Tuning an antibody against a bacterial addiction module antitoxin

The target was a bacterial protein annotated as an addiction module antitoxin, and the sequence used may represent a single domain of it. The site spanned a helical stretch near its C-terminus and the neighboring strands and loops, where hydrophobic side chains lay among many acidic ones.

Target sequence: MGEQSLLSCDIVLTPSFKRCIKKLIRRFSSVKKDVKSAIEFLTENPKLGVLIPGSAGVRKLRVKNSDLKRGKSGGYRCIYFFEEEINRIFMLLIYAKSDREDVNLKEIQILLEECNKESENDFGGS

Starting antibody Fv: VH: QVQLVQSGAEVKKPGASVKVSCKAFGYGTDLLFIHWVRQAPGQGLEWVGWISMRTGDTRYAQKFQGRVTMTRDTSISTAYMELSRLRSDDTAVYYCARGAFMSSGILVSWGQGTMVTVSS VL: DIQMTQSPSSVSASVGDRVTIACQASQYVSNNLNWYQQRPGKAPQLLIYKAGRLRSGVPSRFSGSGSGTDFTLTINSLQPEDFATYYCQQRQGSDLTFGGGTKLEIK

The two are predicted to dock like this:
Amino acid sequence: MGEQSLLSCDIVLTPSFKRCIKKLIRRFSSVKKDVKSAIEFLTENPKLGVLIPGSAGVRKLRVKNSDLKRGKSGGYRCIYFFEEEINRIFMLLIYAKSDREDVNLKEIQILLEECNKESENDFGGS
Amino acid sequence: QVQLVQSGAEVKKPGASVKVSCKAFGYGTDLLFIHWVRQAPGQGLEWVGWISMRTGDTRYAQKFQGRVTMTRDTSISTAYMELSRLRSDDTAVYYCARGAFMSSGILVSWGQGTMVTVSS
Amino acid sequence: DIQMTQSPSSVSASVGDRVTIACQASQYVSNNLNWYQQRPGKAPQLLIYKAGRLRSGVPSRFSGSGSGTDFTLTINSLQPEDFATYYCQQRQGSDLTFGGGTKLEIK
């Protein structure tokens, strides 16, 4: 009866997410480690992030920044999409809270459209 | 989750056309690929084609090229499949199905099916 | 066009049995092979994707294996609700194609 709860989610690191990591690592040397830890928790609880209103199922997860000085708050925010039917998580964006407060719906739409464009290429494009 | 609801059963004469609708409910419905798959009575599954809800781009199986037209109306999240010059061997249940995000060849959600009967 | 051949076309089995269904592609399809279950009078449902990954909610008694051209679906300890028709489907080519189906009947 608990066998279904043992299935892991597939994690897809999108090109945009990888680019964000590349930028952040120049300021925060532990960002890959912090993200890896957060992803491990996320695979066991894919709905951990809060739904972004109006985003068509995109979620925001708070991730600690182990390079932050004591007394500072914020850490990172990871933006991701969980496709529940096949247990897949698409990591779309990451930012430091100190750099920006939030993400807007237009940016989320663009990120999702880029992923969809790759799916069209799987069919050989139009 | 995305749910697909199809239009009701149709009875047509040979030579006519039929247009089946598939309304999508849920997140990201304008980002979906909608596939059409048919199943003649007692037979297996046969892929008809797909339409991108985002672009309106289509691809049809060779067997149906020239007889099928797939369209969509993004304002109501609905895909359509029209099959023309019907013949008796077009009698089948027609399913719509949604492709997975970034893996649109994996058919993760299916409509209930629409029976199309072609008889004289 | 990539043709998919399923075998057997039907199989009779009892509750508790192990059943294996084969699917062979006419060309290399890597792991781009999905399995669907169709119960009588119902729409097909995704069971397994990318050869061996279970859809959410699918019991672990189902497993898929294979790569390239030869694939299998295995049901361990068959249950009453597993009596259905099973279809494989490839997505390596531009067009999707399904196998002819395997009907699993109660013995």

All structures and binding effects described here were computed, and none has been checked by experiment. Residues are numbered sequentially along each chain, not by an antibody numbering scheme. Each mutant was made from, and compared with, the best design so far, called the parent.

1. Heavy-chain F101L ranked level with the parent. In CDR-H3, Phe101 had nestled against the target's Phe81, Phe90, Leu112 and Cys115, with a backbone hydrogen bond to Glu83. Leucine kept all of this except the Leu112 contact and added a backbone hydrogen bond to target Ser119, which suggested that this hydrophobic patch did not strictly need an aromatic ring. The parent was kept, as it was after every tie.

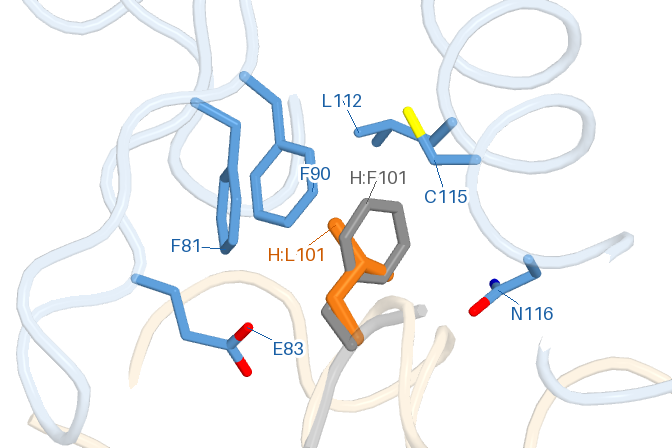
Heavy-chain F101L beside target Phe81, Phe90, Leu112 and Cys115, with the old side chain in gray, the new one in orange and target residues in blue. Only one of the repeated predictions is pictured each time, with dashes for its possible hydrogen bonds; the text counts only contacts that most of the models share.

2. For heavy-chain T55E, the predicted effect was neutral. This CDR-H2 position only grazed target Glu120, whether it held threonine or glutamate, which may explain why an extra negative charge was tolerated. Next door, heavy-chain Arg54 switched its salt bridge from target Glu120 to Glu113.

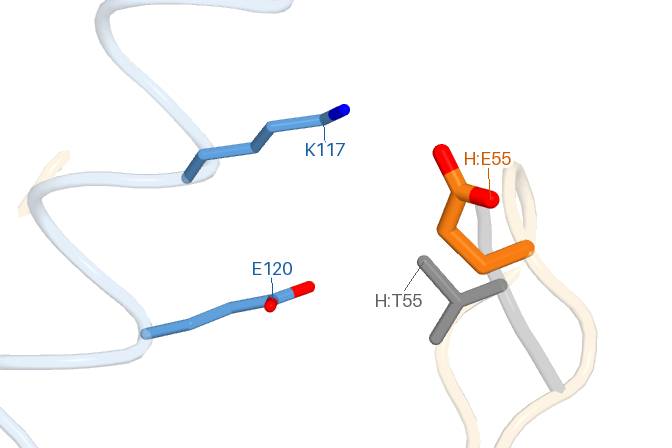
Heavy-chain T55E near target Lys117 and Glu120.

3. Heavy-chain F101T + light-chain S56Y was predicted to impair binding and was dropped. The small, polar threonine hydrogen-bonded to target Glu83 but retained only Phe81 from the hydrophobic patch. In CDR-L2, tyrosine gave up the serine's hydrogen bonds to the backbone of target Glu84 and Glu85 and rested against Asn87. Leaving much of the patch uncovered was a plausible cost, although either mutation could have contributed.

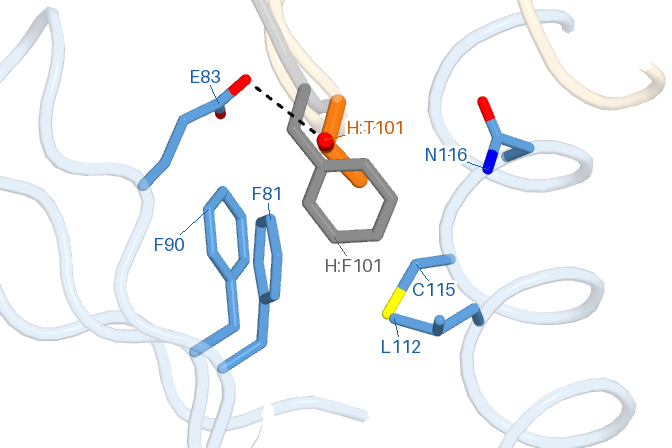
Heavy-chain F101T with target Phe81, Glu83, Phe90, Leu112 and Cys115.

4. Heavy-chain R54N + light-chain S56L left the ranking essentially unchanged. Arg54 in CDR-H2 had lain against target Glu113 and formed a salt bridge with Glu120, whereas asparagine hardly reached the target. Light-chain Leu56 lacked the serine's hydroxyl but preserved the backbone-to-backbone hydrogen bond with target Glu85. The contacts did not explain why these losses cost so little.

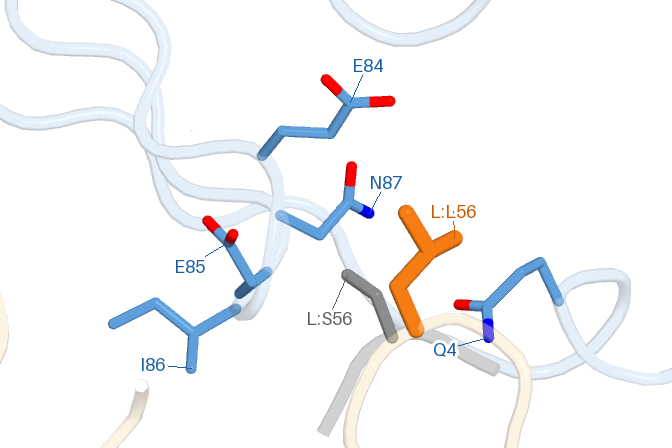
Light-chain S56L alongside target Glu84, Glu85, Ile86 and Asn87.

5. Heavy-chain F33N was predicted neither to improve nor to impair binding. The CDR-H1 ring had leaned on target Glu120 and Phe123, while asparagine merely brushed Glu120, and heavy-chain Ser104 also lost its hydrogen bonding to target Ser119. Other antibody residues still surrounded Phe123, perhaps making this ring dispensable.

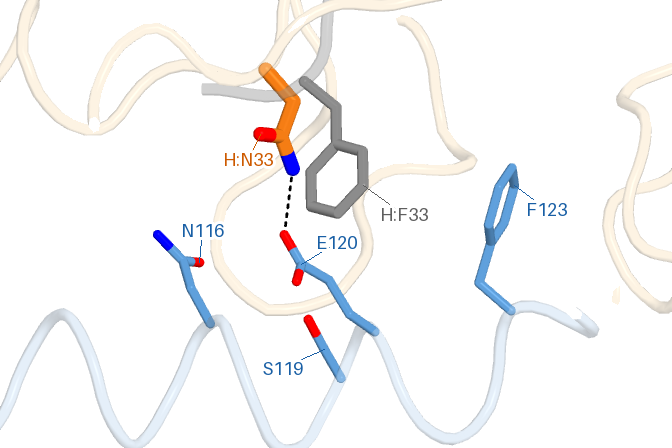
Heavy-chain F33N facing target Ser119, Glu120 and Phe123.

6. Heavy-chain G105D + light-chain Y49F ranked higher and became the parent. In CDR-H3, aspartate packed against target Phe123, which glycine had scarcely reached. In the light-chain framework, phenylalanine stayed against target Ile86 but lost the tyrosine's hydrogen bond to that residue's backbone. Elsewhere, light-chain Ser94 gained hydrogen bonds to the backbone of target Phe123, and light-chain Lys50 no longer sat close to the like-charged target Arg88. A closer fit around Phe123 may have helped, but neither mutation was tested alone.

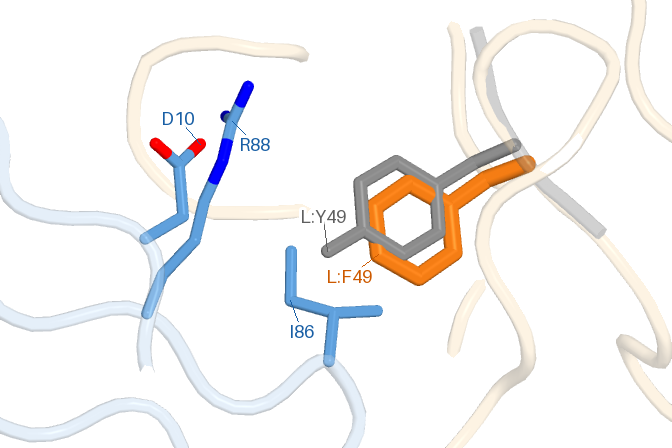
Light-chain Y49F with target Asp10, Ile86 and Arg88.

7. The predicted effect of heavy-chain R54E was negative, so arginine stayed. It had contacted target Glu113 and Lys117 and paired with Glu120. Glutamate made a hydrogen bond to target Asn116 but placed a negative charge near both Glu113 and Glu120. Since uncharged asparagine had been tolerated in mutant 4, repulsion seemed a likelier cause than the missing salt bridge alone.

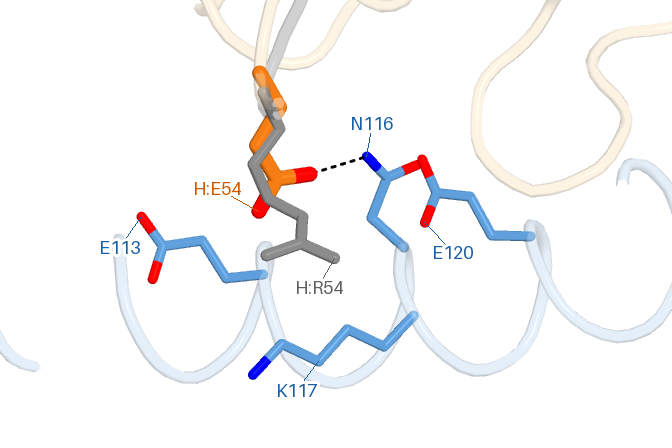
Heavy-chain R54E among target Glu113, Asn116, Lys117 and Glu120.

8. Heavy-chain A100N + light-chain L96S ranked lower and was set aside. Asparagine in CDR-H3 packed against and hydrogen-bonded to target Glu83, which alanine had only skimmed. In CDR-L3, however, serine lost the leucine's contact with target Phe123, and heavy-chain Tyr27 also came away from target Phe81. The lost hydrophobic packing may have outweighed the new polar contact, though the two mutations' effects could not be separated.

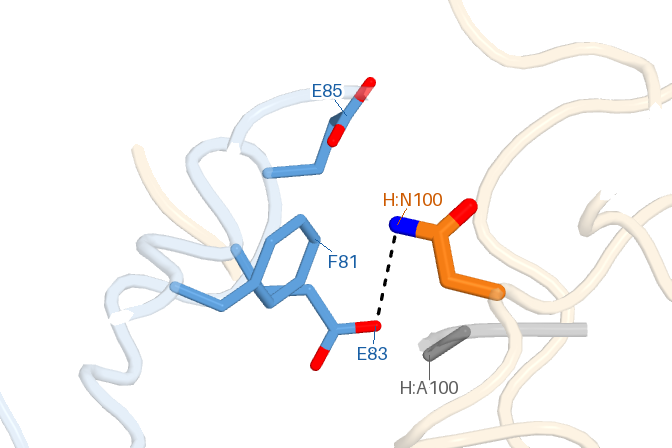
Heavy-chain A100N near target Phe81, Glu83 and Glu85, with the old binder overlaid on the new pose.

9. With heavy-chain L31F, predicted binding stayed about the same. Leucine in CDR-H1 had rested on the target helix at Leu112 and Glu113, and phenylalanine rested on Leu112 and Asn116. Both made a backbone hydrogen bond to Asn116, so the larger side chain appeared to shift the contact without adding much.

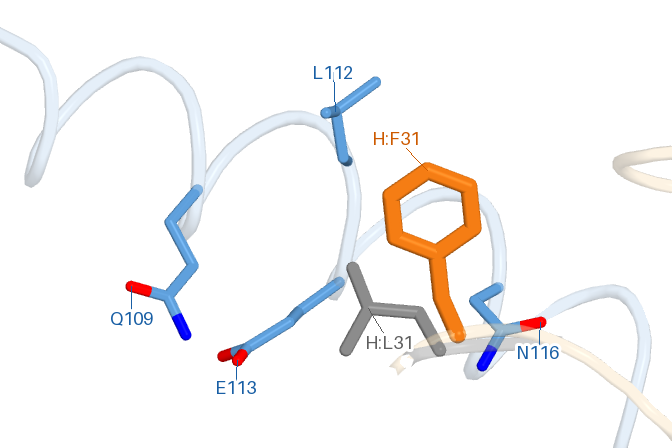
Heavy-chain L31F beside target Leu112, Glu113 and Asn116.

10. Heavy-chain T55N tied with the parent. Like threonine, asparagine made only glancing contact with target Glu120. Neighboring heavy-chain Arg54 stopped packing against target Glu113, at no evident cost.

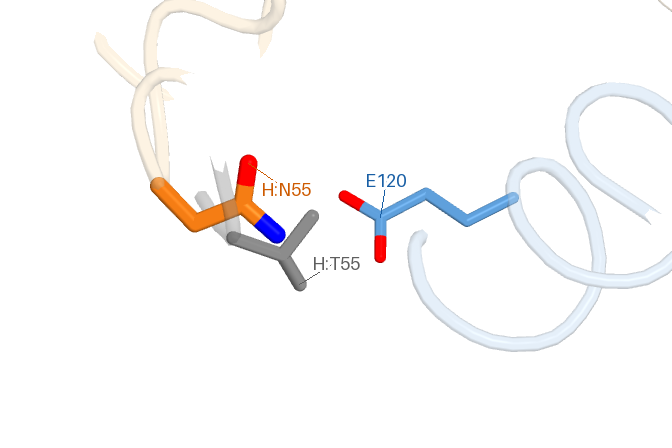
Heavy-chain T55N and target Glu120.

11. Heavy-chain S52T had a neutral predicted effect. The CDR-H2 serine had hydrogen-bonded to target Glu120, and threonine, with its extra methyl group, packed against that residue instead. The exchange appeared to be roughly even.

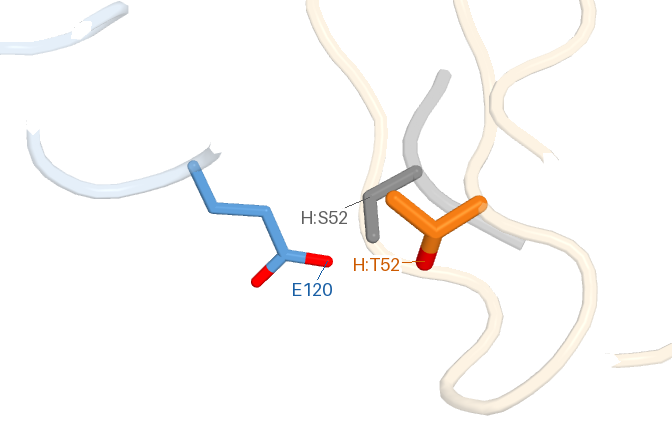
Heavy-chain S52T next to target Glu120.

12. Heavy-chain L31T + light-chain F49L ranked alongside the parent. Threonine lost the leucine's packing against target Leu112 and Glu113 but kept the backbone hydrogen bond to Asn116, while light-chain Leu49 still covered target Ile86. Every residue tried at heavy-chain position 31 made that backbone bond, which may be why the side chain mattered little.

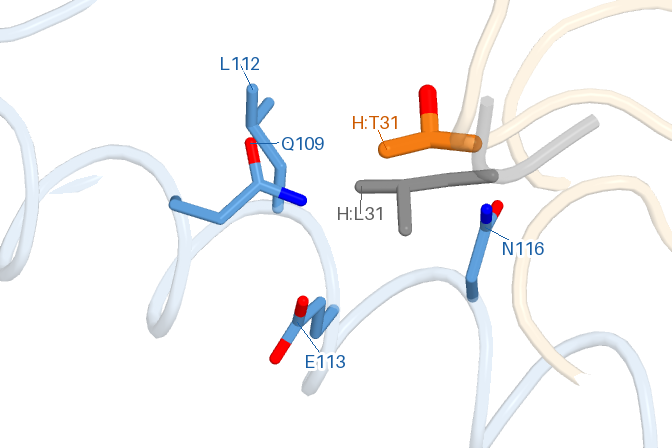
Heavy-chain L31T with target Gln109, Leu112, Glu113 and Asn116.

13. Heavy-chain G28L was predicted to improve binding and was carried forward. Glycine in CDR-H1 had offered only a faint contact with target Ala56. Leucine reached target Phe81 and Leu112, joining heavy-chain Phe101 on the hydrophobic patch, and the Phe101 backbone gained a hydrogen bond to target Arg88. Burying more nonpolar surface probably accounted for the gain, which came despite the loss of light-chain hydrogen bonds to the backbone of target Asp122 and Phe123.

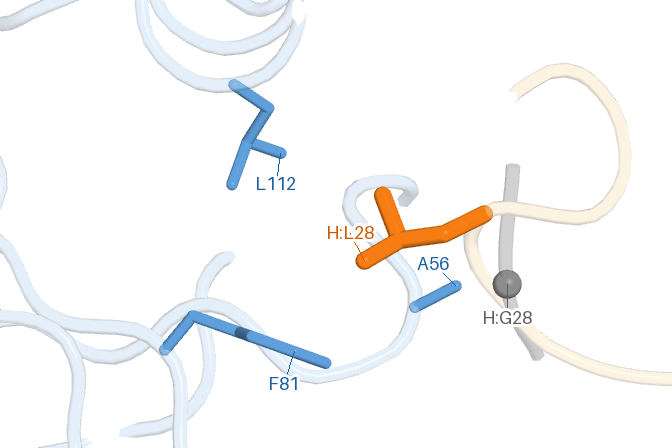
Heavy-chain G28L with target Ala56, Phe81 and Leu112.

14. Light-chain F49L, this time alone, made no appreciable difference to the ranking. Leucine lay against target Ile86 as phenylalanine had, suggesting, along with mutant 12, that either hydrophobic side chain could serve here.

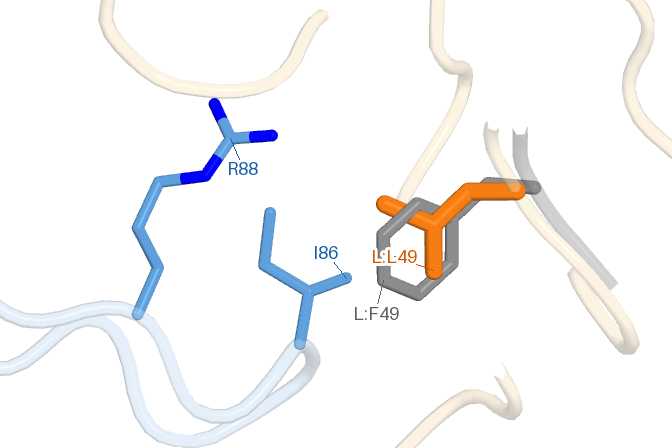
Light-chain F49L near target Ile86 and Arg88.

15. The predicted effect of heavy-chain T55S was neutral. Serine, like threonine, stayed at the fringe of target Glu120. With glutamate and asparagine also tolerated, this position seemed indifferent to which of these polar side chains it carried.

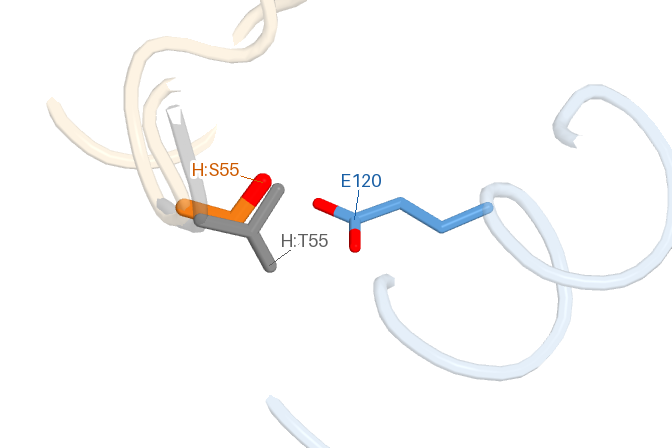
Heavy-chain T55S beside target Glu120.

16. Heavy-chain D57N ranked higher and replaced the parent. The CDR-H2 aspartate had made no lasting contact with the target, whereas asparagine hydrogen-bonded to Glu120. An amide can donate a hydrogen bond to a carboxylate that would repel aspartate, a likely reason for the gain. Nearby, heavy-chain Arg54 also picked up packing and a hydrogen bond with target Asn116.

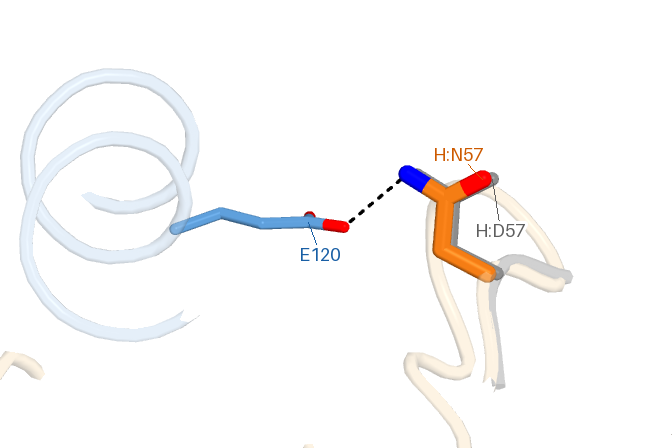
Heavy-chain D57N and target Glu120.

17. Heavy-chain D30N + heavy-chain F101M was predicted to impair binding and was not kept. In CDR-H1, asparagine removed a negative charge near target Glu113 but also lost the aspartate's hydrogen bond to Gln109. Methionine held on to target Phe90 but traded Phe81, Leu112 and Cys115 for the polar Glu83 and Asn116. Poorer coverage of the hydrophobic patch would fit mutant 3 as well, though both mutants carried a second mutation.

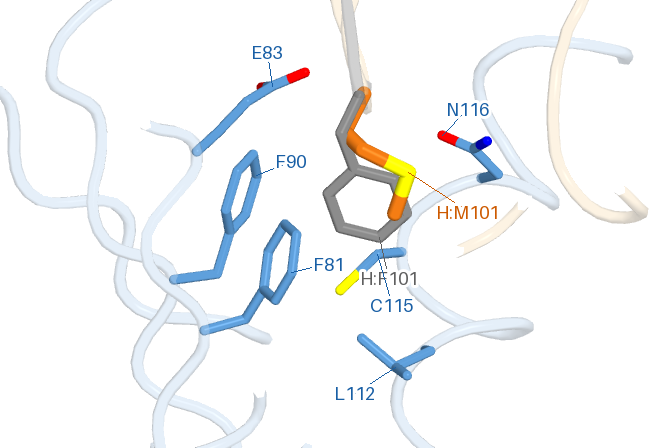
Heavy-chain F101M among target Phe81, Glu83, Phe90, Leu112, Cys115 and Asn116.

The best design overall was mutant 16, which carried heavy-chain G28L + D57N + G105D and light-chain Y49F. It ranked far higher than the starting antibody, and its interface was predicted with confidence.

Final antibody Fv: VH: QVQLVQSGAEVKKPGASVKVSCKAFGYLTDLLFIHWVRQAPGQGLEWVGWISMRTGNTRYAQKFQGRVTMTRDTSISTAYMELSRLRSDDTAVYYCARGAFMSSDILVSWGQGTMVTVSS VL: DIQMTQSPSSVSASVGDRVTIACQASQYVSNNLNWYQQRPGKAPQLLIFKAGRLRSGVPSRFSGSGSGTDFTLTINSLQPEDFATYYCQQRQGSDLTFGGGTKLEIK

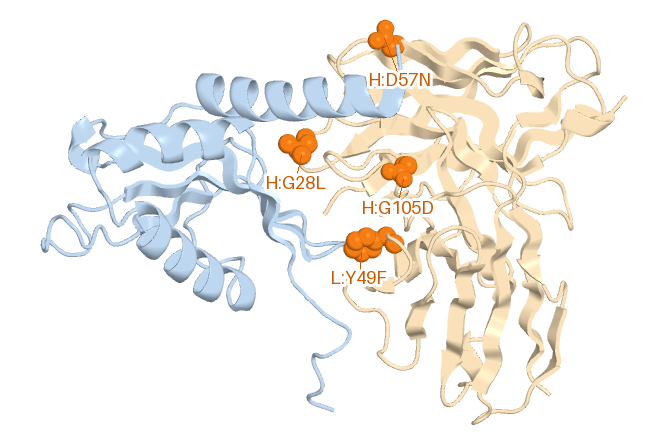
The final complex, with the target in pale blue, the antibody in pale orange and the side chains that differ from the start as orange spheres.

Taken together, the predictions favored sizable hydrophobic side chains over the target patch formed by Phe81, Phe90, Leu112 and Cys115. That meant leucine at heavy-chain position 28 and phenylalanine or leucine at 101, flanked by heavy-chain Tyr27 and Met102. Target Phe123 offered another packing site, surrounded in the final model by heavy-chain Phe33, His35, Trp50 and Ser104 and light-chain Arg91 and Leu96. At target Ile86, either phenylalanine or leucine suited light-chain position 49. Heavy-chain Asp105 was favored only as part of a pair, and its contact with Phe123 did not persist in the final model.

Around the target's acidic residues, the predictions favored hydrogen-bond donors and positive charges. Heavy-chain Asn57 was preferred to aspartate opposite target Glu120, where it joined heavy-chain Ser52, Arg54 and Thr55. Heavy-chain Arg98 paired with target Glu83 and Glu85, and light-chain Arg53 and Arg91 with target Asp10 and Asp122 respectively, although these arginines were never varied. Heavy-chain positions 31, 33, 52 and 55 tolerated the substitutions tried without benefiting from them.

The clearest thing to avoid was a negative charge at heavy-chain position 54, close to target Glu113 and Glu120. On the less certain evidence of paired mutations, the predictions also disfavored threonine or methionine at heavy-chain position 101 and serine at light-chain position 96, each of which gave up packing against the target's hydrophobic side chains.